# Reading the interface between a minibinder and dipicolinate synthase subunit B

The target is subunit B of dipicolinate synthase, the enzyme that makes dipicolinic acid for bacterial spores.

Target sequence: MTLENNKIGFAVTGSFCTHSKIKNIISQMCTDGYDITPIVSFNTASMDSRFGKSSVFLSDIEDITKKKPIMSIQDAEKIGPGNFLDALVIAPCTGNTLAKLTCGITDSPVLMAAKAHMRNEKPLIIAVSTNDAMGMNFQNIGRLFNTKNIYFVPFFQDDTNKKPRSLIADFELIPQTIKAALTGRQLQPVLKCKS

Starting binder, 93 residues: GKEEEKRIVEVAEYILEQLEKAEAEVKRVERESKSPAKVAELKAKRDRTRAFARQILEDAAKGEATITDAHELMDLFDDFMQFLQQLLKEIDQ

In silico complex, binder last:
């Protein structure tokens, strides 16, 4: 872990099911010396705050990173001209997000940040999580995998019997994938067996 | 496990509640939007999100719902809500 190339954008989609795992990974990365800029796509963040779930997550992330999360397309767009990030990770990255990213759609803060960051020719790291990965989205994964500066967190089939088209990244490998990507290398093996 | 499946169900039920609460705003867009194509797109996003949430609940009853289902549902919901807010802002201008 070094102070060089340590400015990481961390784009989090609003999945309650993985919030604690994502918080732990971000916290560990901050402890390791990364400067994390959180980016979130919450169109209803104010509504969730009355239940405490979304507002607790956002408050925790701000406390961990010492930065207010980027929550608007306008603020996400500023990432490009400033060239602030050494790498950007999207975790989790769903099938809808994969499809939009492949097509160049920028209708959310996460997608705008990704486009702006990619213009700087810096690493984009994708942690897939989709039940349609080996369905229609397999083409999108293939296109993104063959794109310069895009790297994948190693992934596996999470349930070959009940959801045979589903792939999920090993989120614990996000920091190692970022570290490899910063040197221009795809962390291997990228295709894992479920342990 | 059981705890993960409970949270997946929680997400699906939460999304169904939020779609019900948003229905008044969807109807406002239907009445006031100048673009039938955007109205159709909004309703398609709502219907797709609702259908998937219901499918997740059916899958969970069989022990078949997974974390990737929950991630996809949240993304579909965010997409719907973002589009709804965009159209409401357009109407208010």
């Amino acid at each position: 872990m070094t102070l060089e190339n340590n400015k990481i954008g961390f784009a989090v989609t609003g999945s309650f099911c993985t919030h604690s795992k994502i918080k732990n990974i971000i916290s560990q990365m901050c402890t390791d010396g990364y400067d994390i800029t959180p980016i979130v796509s919450f169109n209803t963040a104010s509504m969730d705050s009355r239940f405490g779930k979304s507002s607790v997550f956002l408050s925790d992330i701000e406390d961990i990173t010492k930065k207010k999360p980027i929550m608007s397309i306008q603020d996400a767009e500023k990432i490009g001209p400033g060239n602030f990030l050494d790498a950007l990770v999207i975790a989790p990255c769903t099938g809808n997000t994969l499809a939009k990213l492949t097509c160049g759609i920028t209708d959310s803060p996460v997608l705008m940040a990704a486009k702006a960051h990619m213009r700087n020719e810096k690493p984009l790291i994708i942690a897939v999580s989709t039940n349609d990965a080996m369905g229609m989205n397999f083409q999108n994964i293939g296109r993104l995998f063959n794109t310069k500066n895009i790297y994948f967190v190693p992934f596996f089939q999470d349930d070959t019997n009940k959801k045979p088209r589903s792939l999920i990244a090993d989120f614990e490998l996000i920091p190692q994938t970022i570290k490899a990507a910063l040197t221009g290398r795809q962390l291997q093996p990228v295709l894992k067996c479920k342990s | 496990g059981k705890e993960e499946e409970k949270r997946i169900v929680e997400v699906a039920e939460y999304i169904l509640e939020q779609l019900e609460k948003a229905e008044a705003e969807v109807k406002r867009v239907e009445r006031e939007s100048k673009s039938p194509a955007k109205v159709a797109e909004l309703k398609a996003k709502r219907d797709r999100t609702r259908a998937f949430a219901r499918q997740i609940l059916e899958d969970a009853a069989k022990g078949e719902a997974t974390i990737t289902d929950a991630h996809e549902l949240m993304d579909l919901f965010d997409d719907f809500m973002q589009f709804l807010q965009q159209l409401l802002k357009e109407i208010d201008q």

The target's site has a polar center, formed by T94 to T97 and S129 to N131. Around it lie a more hydrophobic patch at F16, M47 and F51, a stretch from S41 to N43, and a charged loop carrying D158, K162 and K163. The binder lays its third helix across this surface.

All structures here are computed, and every verdict on binding is a prediction from a modeled interface, not a measurement. Each design is compared with its parent, the best design so far. Swaps always refer to binder residues.

## The polar center and its borders

After E72→A/D75→T, does binding to the target go down?

Prediction: Yes, it goes down. In the parent, E72 hydrogen-bonds to target T130 and the backbone of G95 and N96, while binder D75 bonds to target T94 and T97. Alanine only grazes target N131, and threonine rests against target N96. The lost hydrogen bonds are the likely cost, though the two swaps cannot be separated.

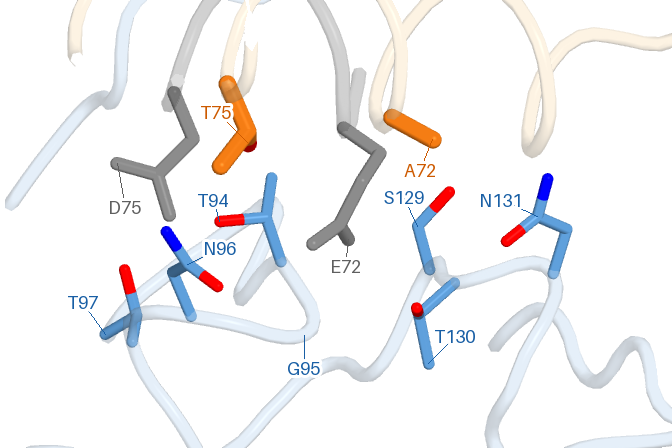
E72→A/D75→T near target T94 to T97 and T130, with old side chains gray, new ones orange and target residues blue. Throughout, dashed lines are the polar contacts of just the one model drawn; some don't hold up in repeat predictions, and the text doesn't count them.

Will the target be bound less tightly after K21→V/T66→Y?

Prediction: Yes, far less tightly. Binder K21 has no lasting target contact, while T66, in the loop before helix 3, lies against target K163. The variant cannot be placed reliably on the target, so crowding by tyrosine is only a guess.

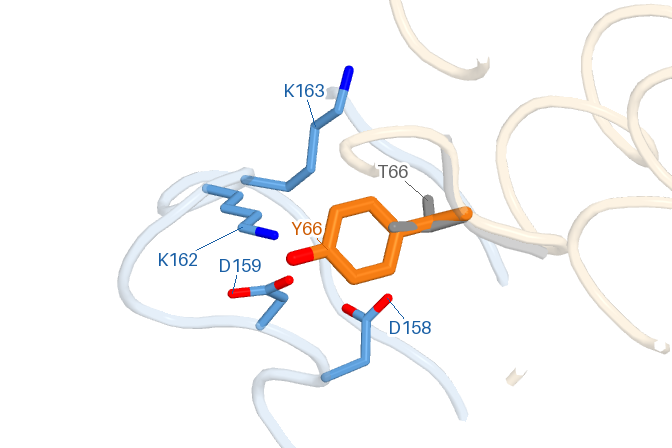
T66→Y overlaid on the parent's pose, near target D158, K162 and K163.

Which direction does binding move with D69→E/D75→M?

Prediction: Downward. Binder E69 keeps the salt bridge to target K163 but loses the hydrogen bond to N131. Methionine touches target T13 and T94 without replacing aspartate's hydrogen bonds, which suggests that filling space here is not enough.

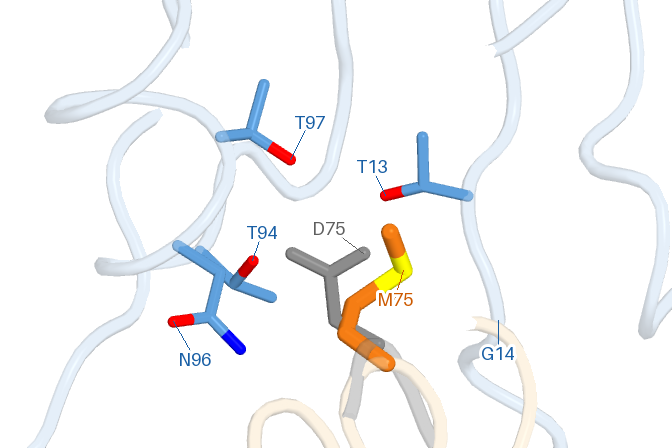
D75→M beside target T13, T94 and T97.

With E72→D, does binding to the target drop?

Prediction: No, it goes up instead, and this design becomes the parent. Aspartate keeps the hydrogen bonds to target T130 and the G95 backbone, exchanges the backbone of N96 for that of N131, and settles against T130. The charge is unchanged, so the shorter, less flexible side chain probably fits these backbone groups better.

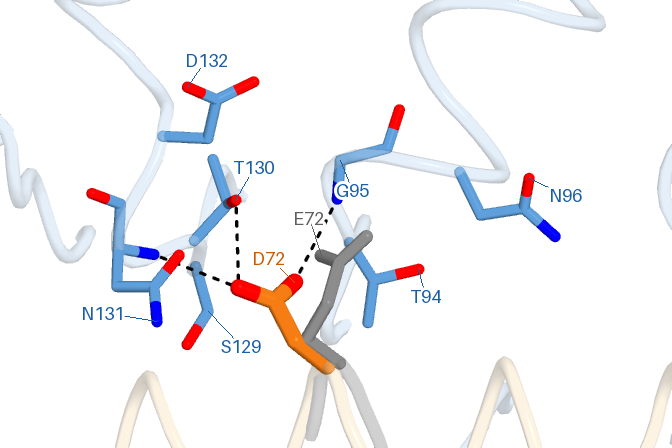
E72→D among target G95, N96, T130 and N131.

Will the target be held less tightly after T68→Y/A70→G?

Prediction: Yes, far less tightly. Binder T68 nestles against target S129 to N131 and I168 and hydrogen-bonds to S166. Tyrosine reaches target D158 but gives up T130, N131 and that bond. Binder position 70 only brushes target C17 either way, although glycine may destabilize the helix.

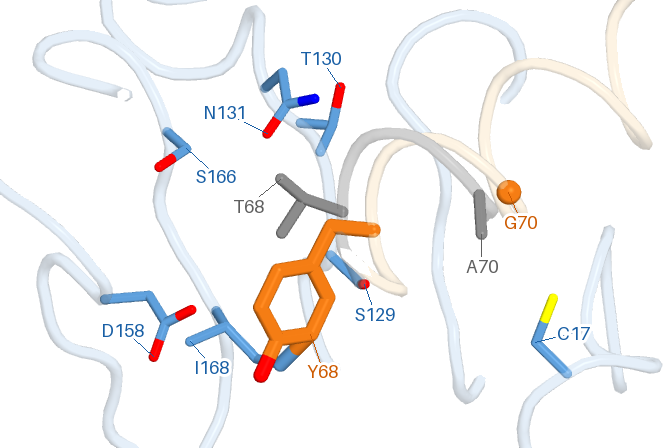
T68→Y/A70→G with target C17, S129 to N131, D158 and S166.

Which way does binding move with D72→L/M81→Y?

Prediction: Sharply downward. Leucine touches target N131 but cannot make the side-chain hydrogen bonds of D72. Farther along helix 3, tyrosine loses the contact that M81 has with target N43. Either loss could matter.

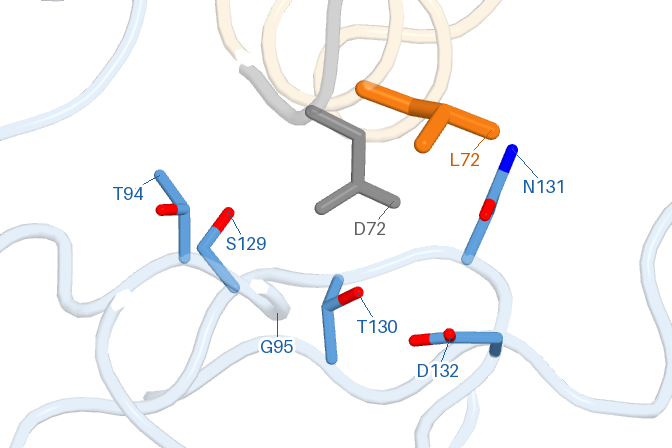
D72→L beside target G95, T130 and N131.

## Along helix 3 and its preceding loop

After T66→K/D78→T, does binding to the target go down?

Prediction: Yes, a long way. In the parent, T66 meets target K163 and D78 meets target F42. A lysine near target K162 and K163 could be repelled, but the variant has no dependable modeled position from which to read contacts.

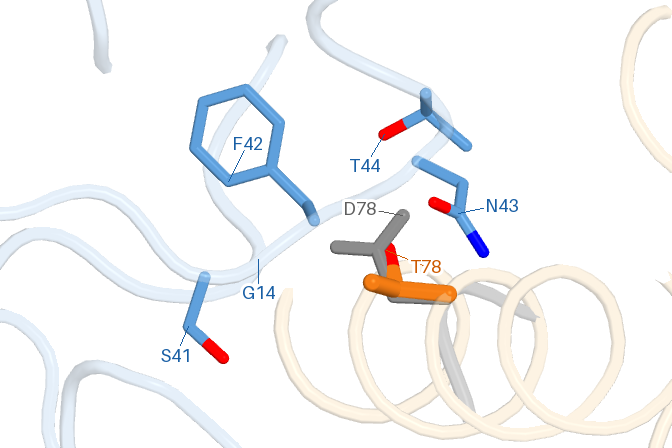
D78→T overlaid on the parent's pose, near target S41, F42 and N43.

Will the target be bound less tightly after D69→N/D79→G?

Prediction: Yes, less tightly. Asparagine keeps the hydrogen bond to target N131 but has no charge to pair with K163. Glycine gives up the salt bridge to target K100. Losing these pairings, perhaps along with some helix stability, seems to outweigh any relief from removing an acid near target D107.

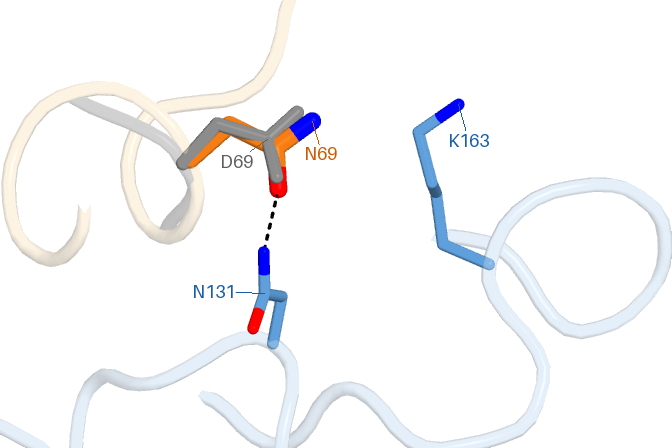
D69→N with target N131 and K163.

Which direction does binding move with L76→R?

Prediction: Nowhere; it stays about flat, and the parent is kept. Leucine and arginine both merely skim target N96, which may be why such different side chains are tolerated.

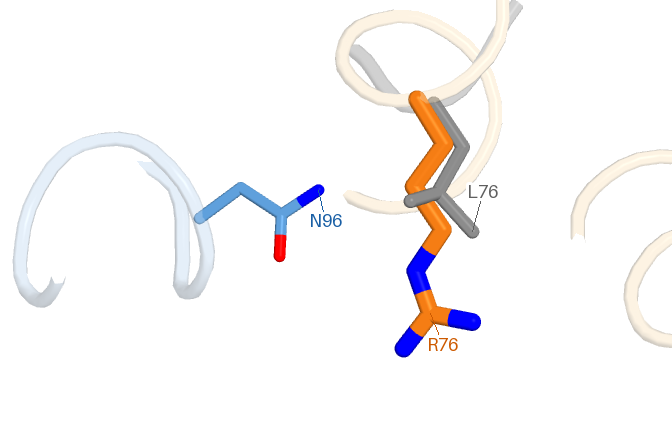
L76→R beside target N96.

## The hydrophobic patch and the charged edges

After Y14→M, does binding to the target fall?

Prediction: No, it stays roughly level, and the swap is not kept. In this parent, Y14 on helix 1 lightly touches target M47, S49 and R50. Methionine sits more closely against target F16, M47 and S49, but the closer contact brings no clear predicted gain.

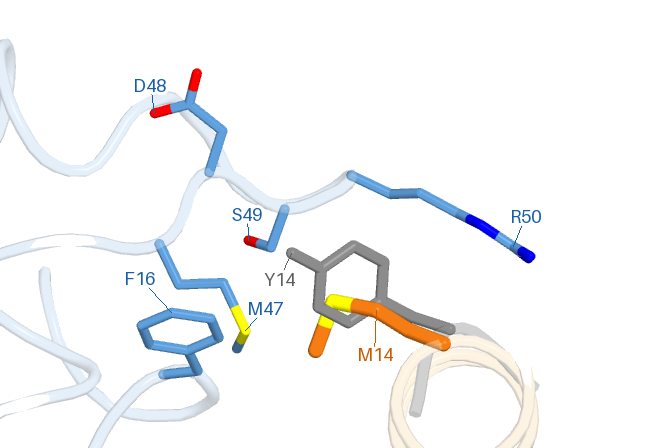
Y14→M near target F16, M47, S49 and R50.

Will the target be held less tightly after T66→D/D79→H?

Prediction: Yes, less tightly. Aspartate still touches target K163 but brings a negative charge close to target D158. Histidine replaces the salt bridge to target K100 with hydrogen bonds to N96 and K100. Both swaps plausibly worsen the charge match.

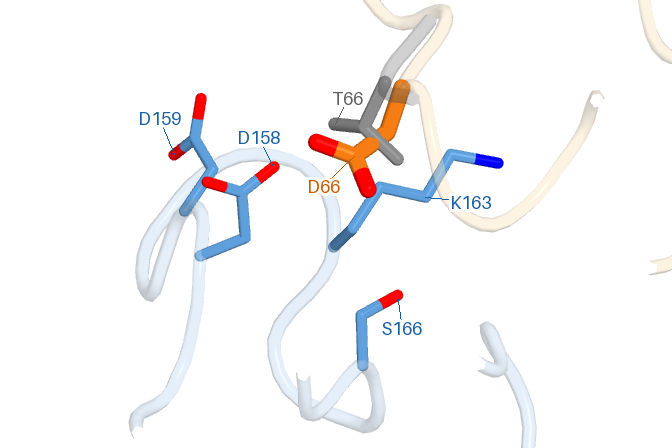
T66→D beside target D158 and K163.

Which way does binding move with Y14→F/M74→E?

Prediction: Upward, and both swaps join D72 in the parent. Phenylalanine lies against target F16, M47 and S49. Glutamate keeps methionine's contacts with target G14 and F16 and adds hydrogen bonds to the backbone of S15 and F16. Exposed backbone NH groups in a loop can suit a carboxylate, even beside a hydrophobic side chain. Since Y14→M touches the same residues as phenylalanine to little effect, E74 is a tempting explanation, but no design tests it alone.

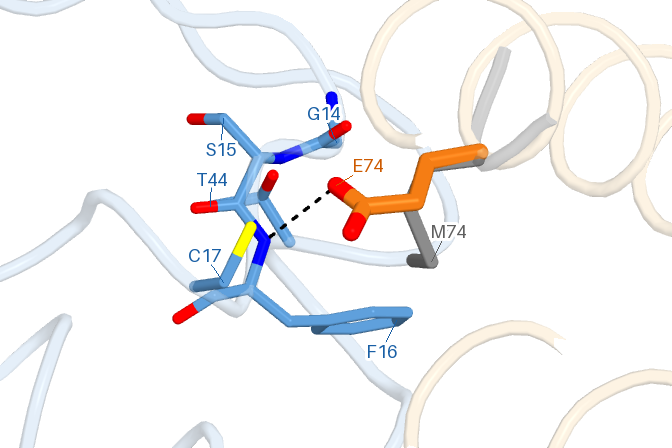
M74→E at target G14, S15 and F16.

After R7→M/E30→A, does binding to the target go down?

Prediction: No, it rises instead, and both swaps are carried forward. Methionine touches target C17 and F51, as arginine does in the parent, and binder position 30 makes no lasting contact before or after. An uncharged side chain may suit this patch better, but the contacts do not explain the gain; binder E74 even loses its bond to the target S15 backbone.

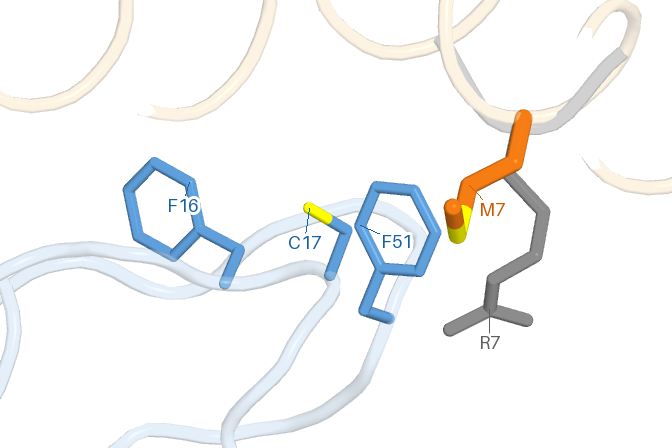
R7→M near target F16, C17 and F51.

## Around the target's loops

Will the target be bound less tightly after T66→W/D78→S?

Prediction: Yes, far less tightly. In this parent, T66 hydrogen-bonds to target D158, and D78 bonds to target S41 and the backbone of F42 and N43. Tryptophan may be too bulky and serine too short, but the variant's placement is too uncertain to tell.

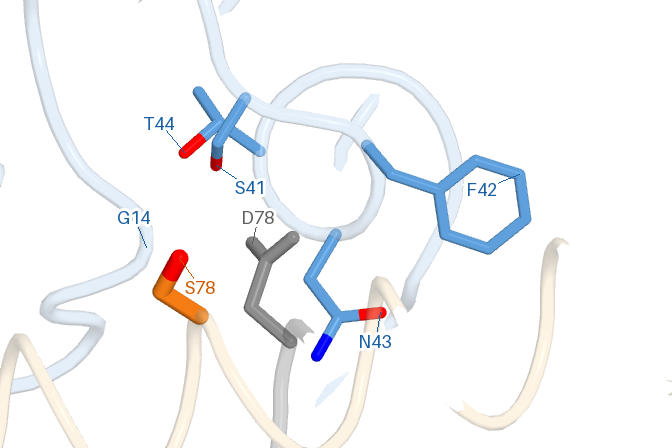
D78→S overlaid on the parent's pose, near target S41, F42 and N43.

Which direction does binding move with E13→Y?

Prediction: It stays about flat, so the parent is unchanged. Tyrosine makes no lasting contact, and the salt bridges from binder E13 and E17 to target R50 both disappear. Those pairs apparently contribute little, as is common where water competes for charges at an interface's edge.

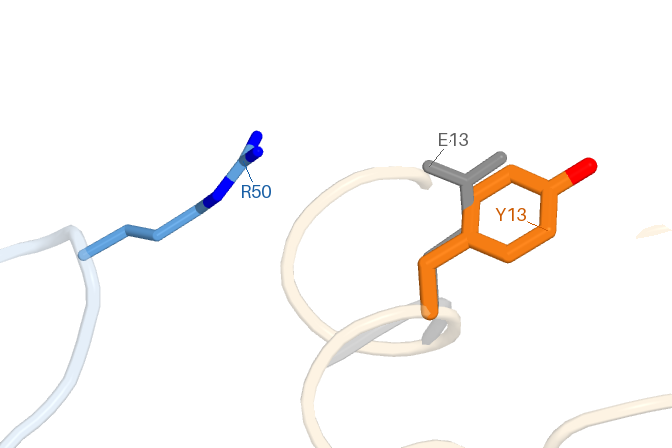
E13→Y with target R50.

After K45→E/H71→F, does binding to the target drop?

Prediction: Yes, it drops. Glutamate removes a positive charge near target K100 but gains no steady contact. Phenylalanine occupies histidine's place against target T18, P92, S129 and F171, yet cannot hydrogen-bond to T18 and S129. That loss is a plausible cause, though the paired swap leaves it unproven.

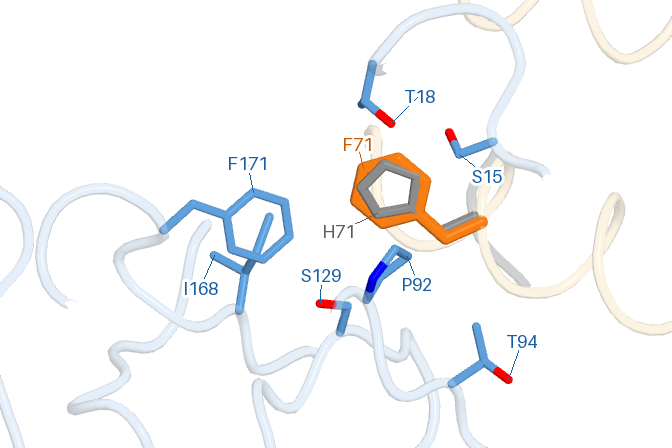
H71→F among target T18, P92, S129 and F171.

## The whole interface

The best design carries R7→M/Y14→F/E30→A/E72→D/M74→E and is predicted to bind far better than the start.

Its sequence: GKEEEKMIVEVAEFILEQLEKAEAEVKRVARESKSPAKVAELKAKRDRTRAFARQILEDAAKGEATITDAHDLEDLFDDFMQFLQQLLKEIDQ

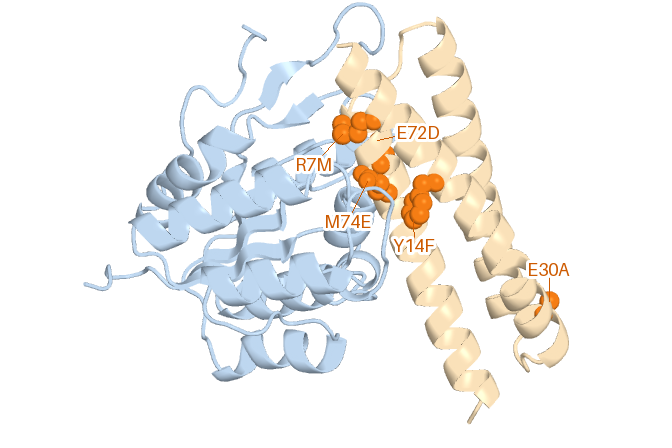
The final complex, with the target pale blue, the binder pale orange and side chains that differ from the start shown as orange spheres.

The predictions favor a binder whose third helix offers acids to the target's backbone and hydroxyl groups. The clearest case is binder position 72, where aspartate outranks glutamate in a single swap. Paired swaps point the same way for E74 at the target's F16 loop, D75 at target T94 and T97, and, less certainly, D78 at target S41 to N43.

Around these, the favored designs keep binder D69 and D79 opposite target K163 and K100, small threonines at 66 and 68, and a ring that can hydrogen-bond at 71. On helix 1, the best design covers the target's hydrophobic patch with nonpolar M7, V11 and F14. Binder positions 13, 14 and 76 each tolerate the single swap tried.

The predictions argue against trading the central hydrogen bonds for hydrophobic contact, neutralizing the acids that face target lysines, adding bulk or charge at 66, enlarging 68, or putting glycine in helix 3. These cautions all come from paired swaps, so each is an inference about its own position.